The target was a sulfhydryl oxidase from Agaricomycetes, or possibly one domain of it. Its binding site was a helical surface with an adjoining loop, where nonpolar side chains lay between positively charged arginines.

Target sequence: MAALASGAPRVAPTTPATPAPTPEYPEHCPPDVERLGRSTWTFLHTTAAYFPDRPSPTQRANMLMLLRALPTLYPCGHCADHLGSEMATHPPDVSSRAALSRWLCERHNEVNERLGKERFDCGLRSLDERWKDGPNDGSCG

The starting design was a 91-residue minibinder: GRVLGDYLIEEKGIFISIEQNDDGSLDITVIFLAPGPPIDEEEAISKIVSALEEAGLNVNVEIIRQPNYGSDVSPEELAELVVEKVKEALQ

Co-folded model of the target and the binder:
Amino acid sequence: MAALASGAPRVAPTTPATPAPTPEYPEHCPPDVERLGRSTWTFLHTTAAYFPDRPSPTQRANMLMLLRALPTLYPCGHCADHLGSEMATHPPDVSSRAALSRWLCERHNEVNERLGKERFDCGLRSLDERWKDGPNDGSCG
Amino acid sequence: GRVLGDYLIEEKGIFISIEQNDDGSLDITVIFLAPGPPIDEEEAISKIVSALEEAGLNVNVEIIRQPNYGSDVSPEELAELVVEKVKEALQ
Repeated sequence: MAALASGAPRVAPTTPATPAPTPEYPEHCPPDVERLGRSTWTFLHTTAAYFPDRPSPTQRANMLMLLRALPTLYPCGHCADHLGSEMATHPPDVSSRAALSRWLCERHNEVNERLGKERFDCGLRSLDERWKDGPNDGSCG
Repeated sequence: GRVLGDYLIEEKGIFISIEQNDDGSLDITVIFLAPGPPIDEEEAISKIVSALEEAGLNVNVEIIRQPNYGSDVSPEELAELVVEKVKEALQ
């Protein structure tokens, strides 16, 4: 999703009198572009992490349809056009869980690089720690 | 099986999967993805198998579709499309 994480961050209103910490984005408010982008990446990475190791032709077809449809529906036209262009250059690899997870991580890193963010390690062990299993210390359950 | 190619032909609502077995034979799966006119599956499979066997390939062909799914293609047109993708996958 090379173009999903764009747009200016939303700034919470300033509280009166003594400044308080900027509040978190309220849950009852519609998401802005940045929140939508993070949720979209979370959904896609989680979906890839649980994709089958040996997916059936039907599972591969469905995944391709999902990924190809996303740029046509995403509510940021510029982001959507860029994503469609990136998928033409780097077609999704739905042949296995490992291939799909790596493909998605590489596209996410292209977006992160443009935004000045740190890159993720695209090794499957790191991806599974981040999106499926959590760290080996059990802190996530 | 090793996946040699997965081809989504959006404008026809067709997905073609090509996998290679350990003995070198190909498993070809054609999936119809949207409602559309039915196709004569027996004729389409026969044409696909005949064309690929003439090219020296050993193939197993399966068509998958839900009720009311199909595409505005003839069996001959589907066979030509499948043959094209098999050639691409084997390059």

All structures and binding effects described here were predicted by computation, and none was measured. In the starting model, three binder strands and nearby loops faced target helix residues P57, T58, R60, A61, L64, M65 and R68, along with S95 in a target loop. Each trial made substitutions in the incumbent, the best binder so far, and was compared with it.

Trial 1 made E19D, shortening an acidic residue on binder strand 2 that formed a salt bridge with target R60. Predicted affinity was about the same, and the starting design stayed. D19 kept the bridge, while binder S17 lost its hydrogen bond to R60, suggesting that this bond mattered little.

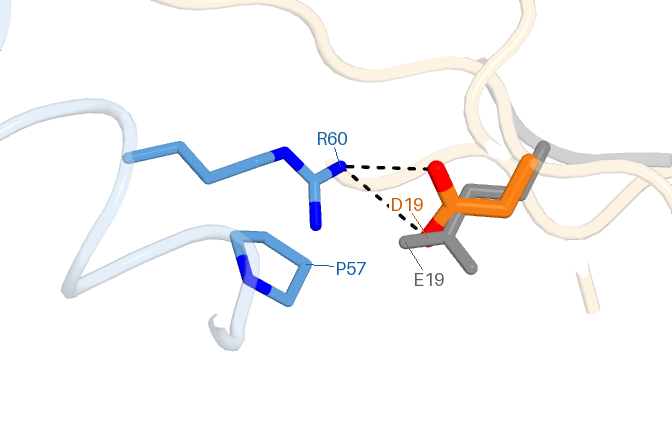
E19D near target P57 and R60, with the old side chain in gray, the new one in orange and target residues in blue. Here and below, any dashes link polar atoms that lie close in one sampled model; the description keeps to bonds found in a majority of the models.

In trial 2, S17N replaced that serine, which rested against target P57 besides hydrogen bonding to R60. The variant was predicted to bind far more weakly and was dropped. It could not be placed reliably on the target, so any explanation is tentative, but asparagine may have been too large for the space beside P57.

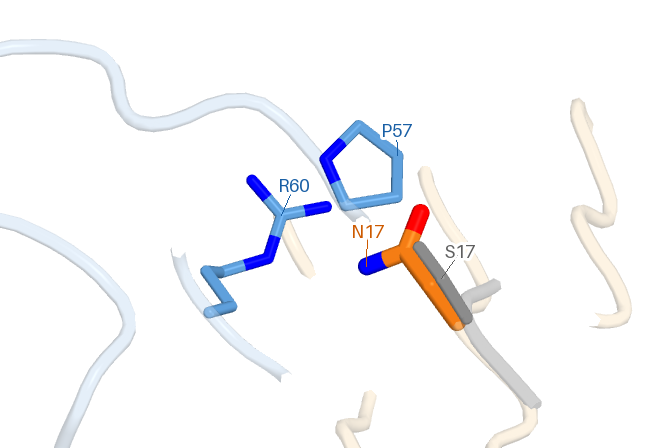
S17N on the binder, with target P57 and R60.

Trial 3 tested L33F at a binder loop position touching target M65. The prediction hardly moved, and the leucine was retained. F33 also lay against M65, so either nonpolar side chain seemed to serve.

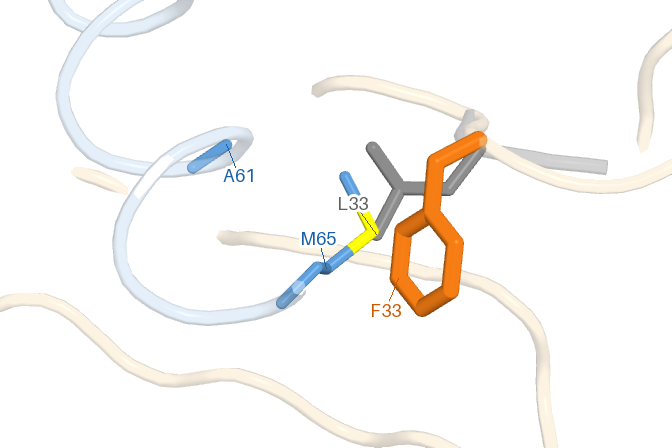
L33F beside target A61 and M65.

Trial 4, F15L, changed a strand 2 residue whose ring contacted target P57, R60, A61 and L64. Predicted affinity fell sharply, and the substitution was discarded. L15 reached only A61, and binder L8 lost contact with target L64. The broad, flat ring probably spanned the helix surface in a way that leucine could not.

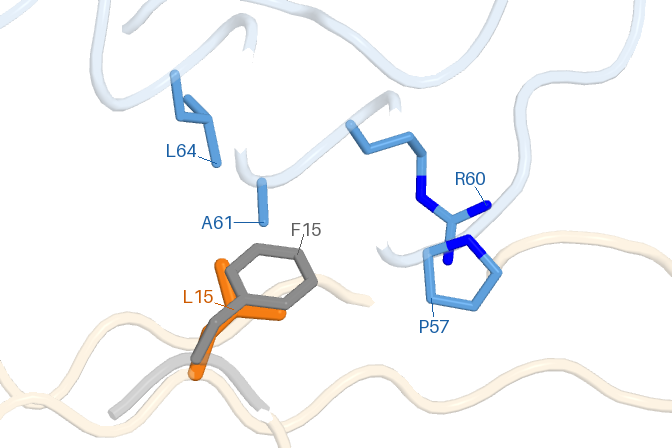
F15L with target P57, R60, A61 and L64.

Trial 5 combined D6Q/F15L/E19W/I31N. Binder D6 and E19 had formed salt bridges with target R60, F15 had covered the middle of the site, and I31 had touched target P57 and T58. The combination came out far behind in the prediction and was set aside. No dependable bound arrangement emerged. F15L had been costly alone, and losing the acids and the nonpolar isoleucine may have added to that cost.

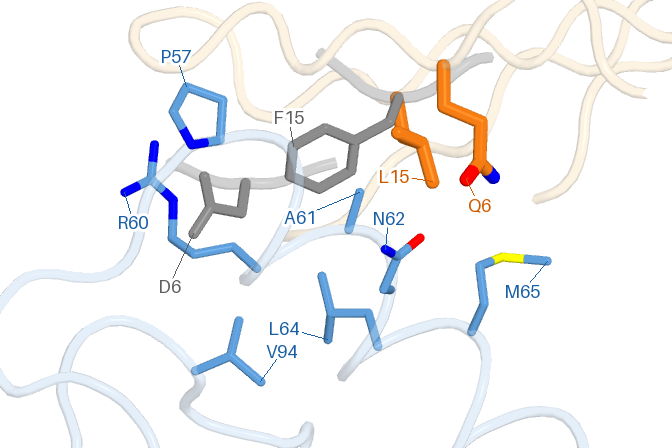
F15L and D6Q amid target residues including P57, R60, A61, L64 and V94.

Trial 6 introduced L8R on strand 1, where the leucine lay against target L64, M65 and R68. This was predicted to weaken binding and was not kept. R8 still touched L64 and R68 but left M65, and its positive charge sat close to that of R68. The salt bridge from binder E10 to R68 disappeared, as did the contact of binder F15 with target P57. Charge repulsion and poorer nonpolar packing were the likely causes.

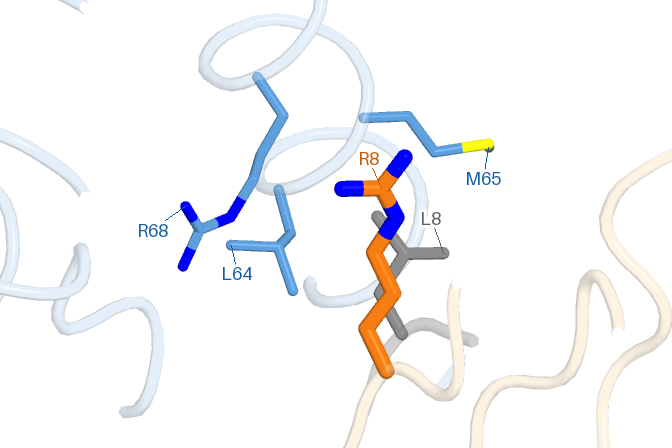
L8R with target L64, M65 and R68.

In trial 7, P67E altered a binder loop residue that had no lasting contact with the target. Predicted affinity rose, and the variant became the incumbent. E67 made no stable contact either, so the contacts did not explain the gain. A change in loop flexibility or a distant attraction to the site's arginines might have contributed.

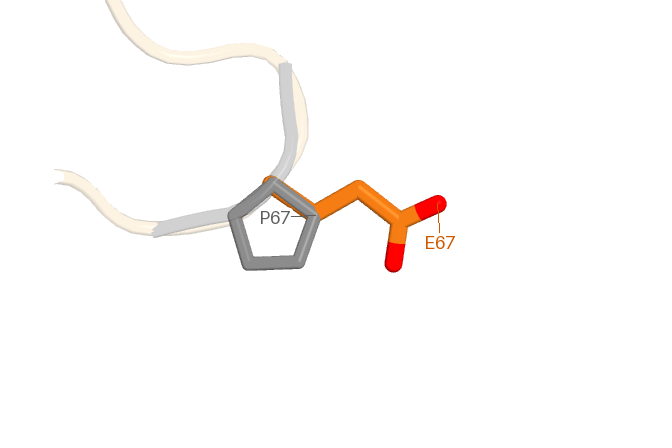
P67E, with no target residue near enough to be drawn.

Trial 8 added A55L to the new incumbent, at a position in the binder's first helix that did not engage the target. Predicted binding was essentially unchanged, so the alanine stayed. The leucine likewise found no steady partner on the target, which probably explained the indifference.

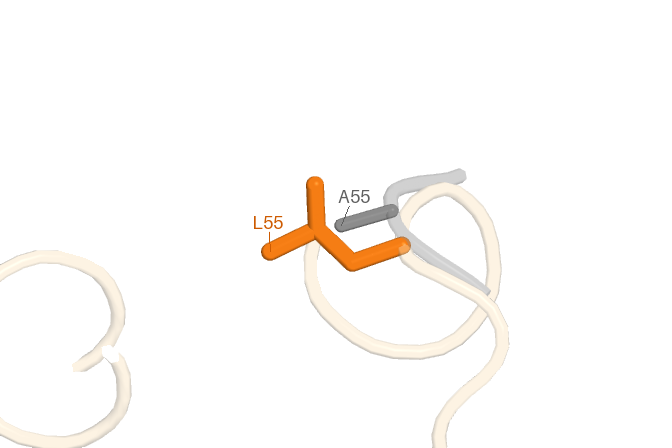
A55L on the binder, with no target residue within drawing range.

Trial 9 made S17D/I31P/E67G/N68D. Binder S17 had touched target P57 and R60, and I31 had met target P57 and T58, whereas binder E67 and N68 had no regular partners. Predicted affinity dropped steeply, and the incumbent stood. The variant had no reliable placement. Proline may have disturbed strand 3, since it lacks the backbone NH used in strand pairing, but the effects of the substitutions could not be separated.

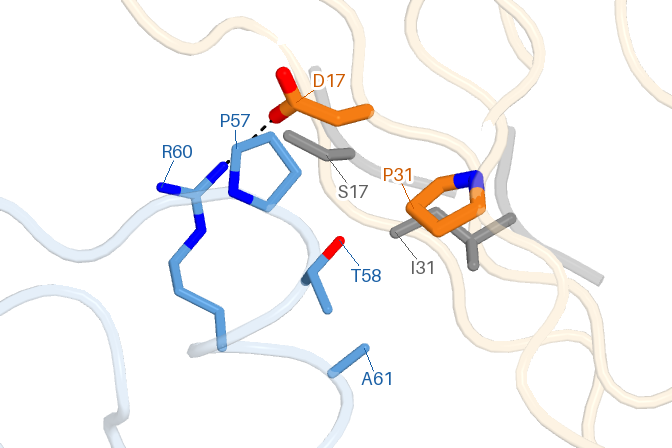
S17D and I31P with target P57, T58, R60 and A61.

Trial 10 tried G1W at the binder's N terminus, which only grazed target R54. It came out about level in the prediction and was not adopted. The tryptophan did settle against R54, but a contact at a presumably mobile chain end seemed to be worth little.

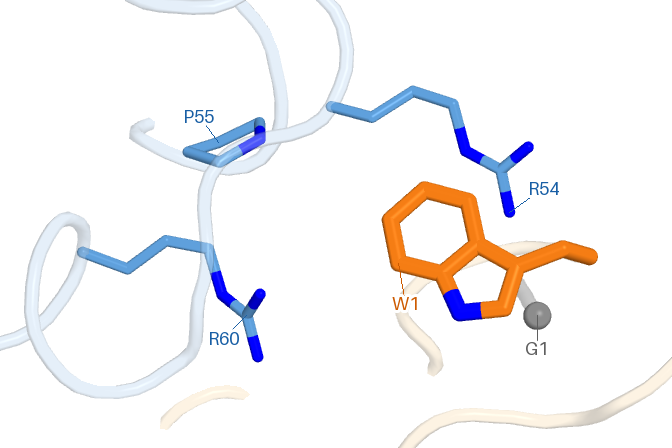
G1W near target R54, P55 and R60.

In trial 11, F15W enlarged the ring that, in this incumbent, contacted target P57, R60 and A61. The substitution was expected to hurt binding greatly, and phenylalanine remained. W15 touched R60, A61 and L64 but not P57, while binder V3 and L33 lost their respective contacts with target S95 and M65. Since a smaller residue had also fared badly, the position appeared to need a close match in size and shape.

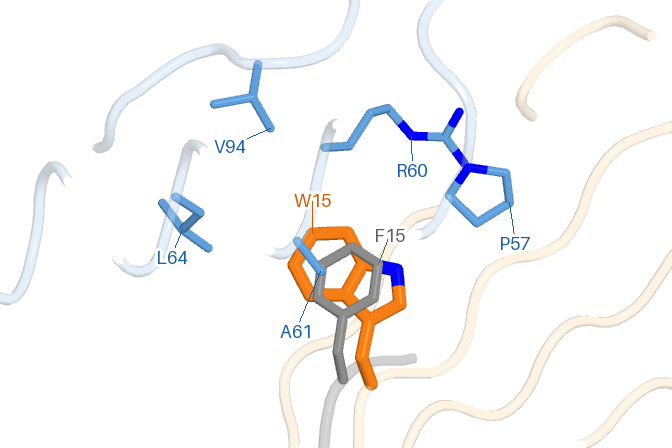
F15W with target P57, R60, A61, L64 and V94.

Trial 12 placed T29F on strand 3, where the threonine met target P57. The design was predicted to bind more weakly and was dropped. F29 still touched P57, but binder S17 no longer did, and binder V3 parted from target S95. The bulky ring may have propped the sheet away from the site.

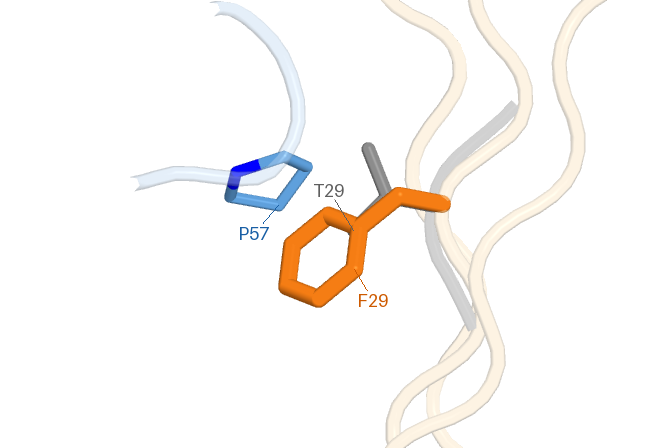
T29F beside target P57.

Trial 13, V3Q, replaced a strand 1 valine that then lay against target R60 and S95. Predicted affinity fell, leaving the incumbent in place. Q3 kept both contacts and even added a hydrogen bond to the S95 backbone, so the contacts alone did not account for the loss. Perhaps that bond failed to repay the cost of desolvating and ordering a flexible polar side chain.

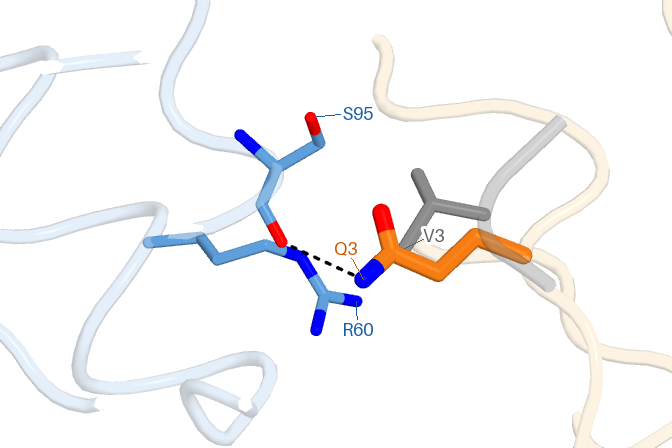
V3Q with target R60 and S95.

Trial 14 made I31V, taking one carbon from the strand 3 side chain that touched target P57 and T58. It came out behind in the prediction, and isoleucine was kept. V31 held on to P57 but not T58, suggesting that the extra reach was useful.

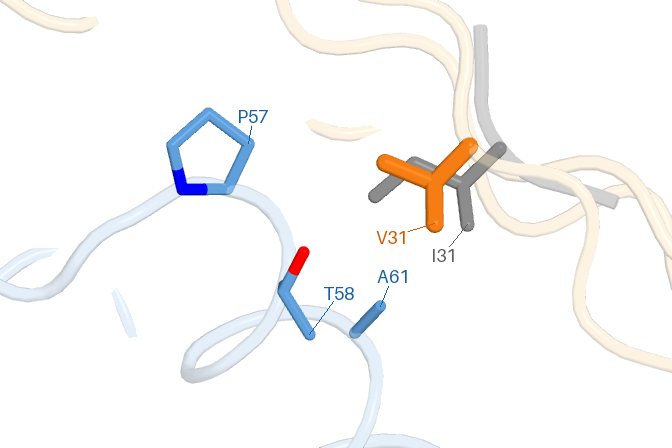
I31V near target P57, T58 and A61.

Trial 15 combined E10P/E19D/Q20E/Q66D. Binder E10 and E19 had formed salt bridges with target R68 and R60, respectively, while neither glutamine had a persistent target contact. The variant was predicted to bind more tightly and became the incumbent, carrying P67E with it. P10 rested against R68 in place of the salt bridge, D19 still paired with R60, and E20 and D66 gained no steady partners. E19D alone had been neutral in the starting design. A stiffer loop or greater net negative charge may have helped, but no single substitution could be credited.

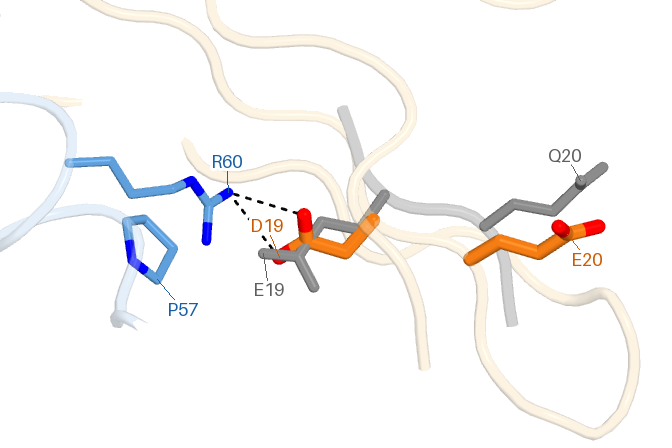
E19D and Q20E with target P57 and R60.

Trial 16 applied G1R/D6T/F15I/D19E. Binder G1 had no stable contact, D6 and D19 paired with target R60, D6 also touched target V94, and F15 covered target P57, R60, A61 and L64. The set was predicted to weaken binding severely and was discarded. No trustworthy model of the complex resulted. Loss of the ring was a plausible cause, given the other variants at position 15, and loss of the D6 charge may have contributed.

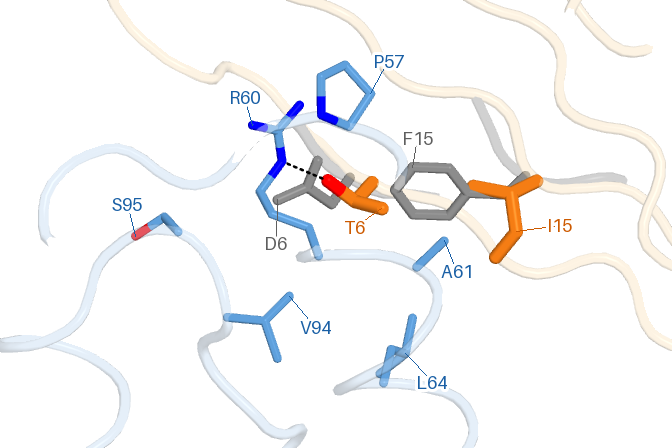
F15I and D6T with target P57, R60, A61, L64, V94 and S95.

In trial 17, D6F replaced the strand 1 aspartate that touched target V94 and formed a salt bridge with target R60. Predicted affinity fell by a wide margin, and the aspartate stayed. F6 lay against target L64, D93, V94 and S95 but left R60, and binder P10 lost contact with target R68. The new packing apparently could not make up for the charge pair.

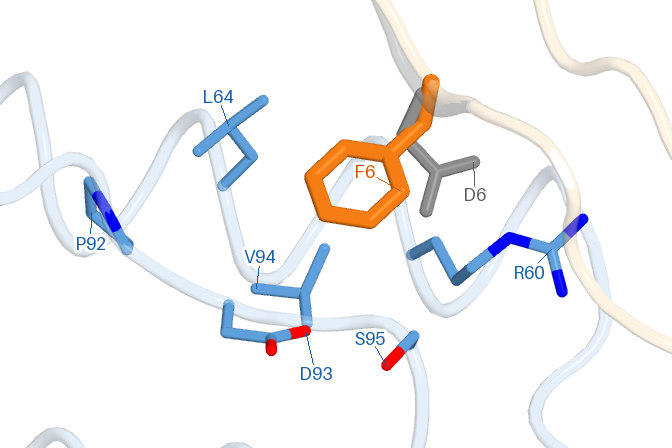
D6F among target R60, L64, P92, D93, V94 and S95.

The best design overall was the incumbent from trial 15, which differed from the start by E10P/E19D/Q20E/Q66D/P67E. It came out far ahead of the starting design in the prediction, and its interface was modelled with confidence.

Final sequence: GRVLGDYLIPEKGIFISIDENDDGSLDITVIFLAPGPPIDEEEAISKIVSALEEAGLNVNVEIIRDENYGSDVSPEELAELVVEKVKEALQ

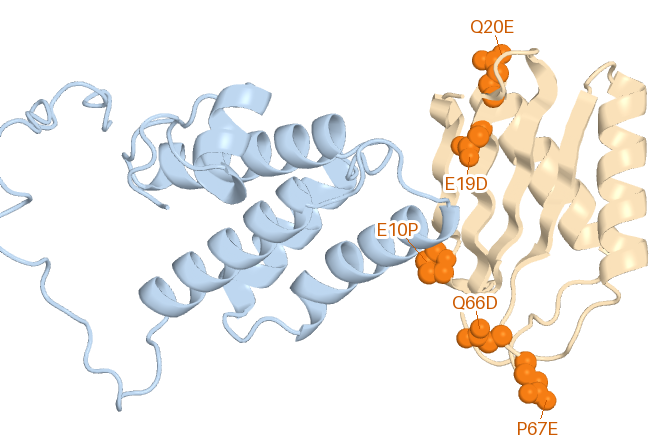
The whole final complex, with the target in pale blue, the binder in pale orange and side chains that differ from the start as orange spheres.

Against this target, the predictions favored a closely fitted nonpolar patch with acidic residues beside it. Binder position 15 did best as phenylalanine, spanning target P57, R60, A61 and L64. Around it, the preferred binder residues were L8 against target L64 and M65, I31 reaching target P57 and T58, V3 by target R60 and S95, and the small S17 and T29 beside target P57. Leucine or phenylalanine served at binder position 33, against target M65. Target R60 was best met by aspartate at binder position 6, with either acid at position 19. The predicted gains came with added acids outside the direct interface, once in combination with binder P10 beside target R68, although their cause remained uncertain. The predictions disfavored resizing the ring at binder position 15, adding bulk at 17 or 29, shortening 31, putting glutamine at 3, trading the acid at 6 for an aromatic ring, and bringing a positive charge close to target R68.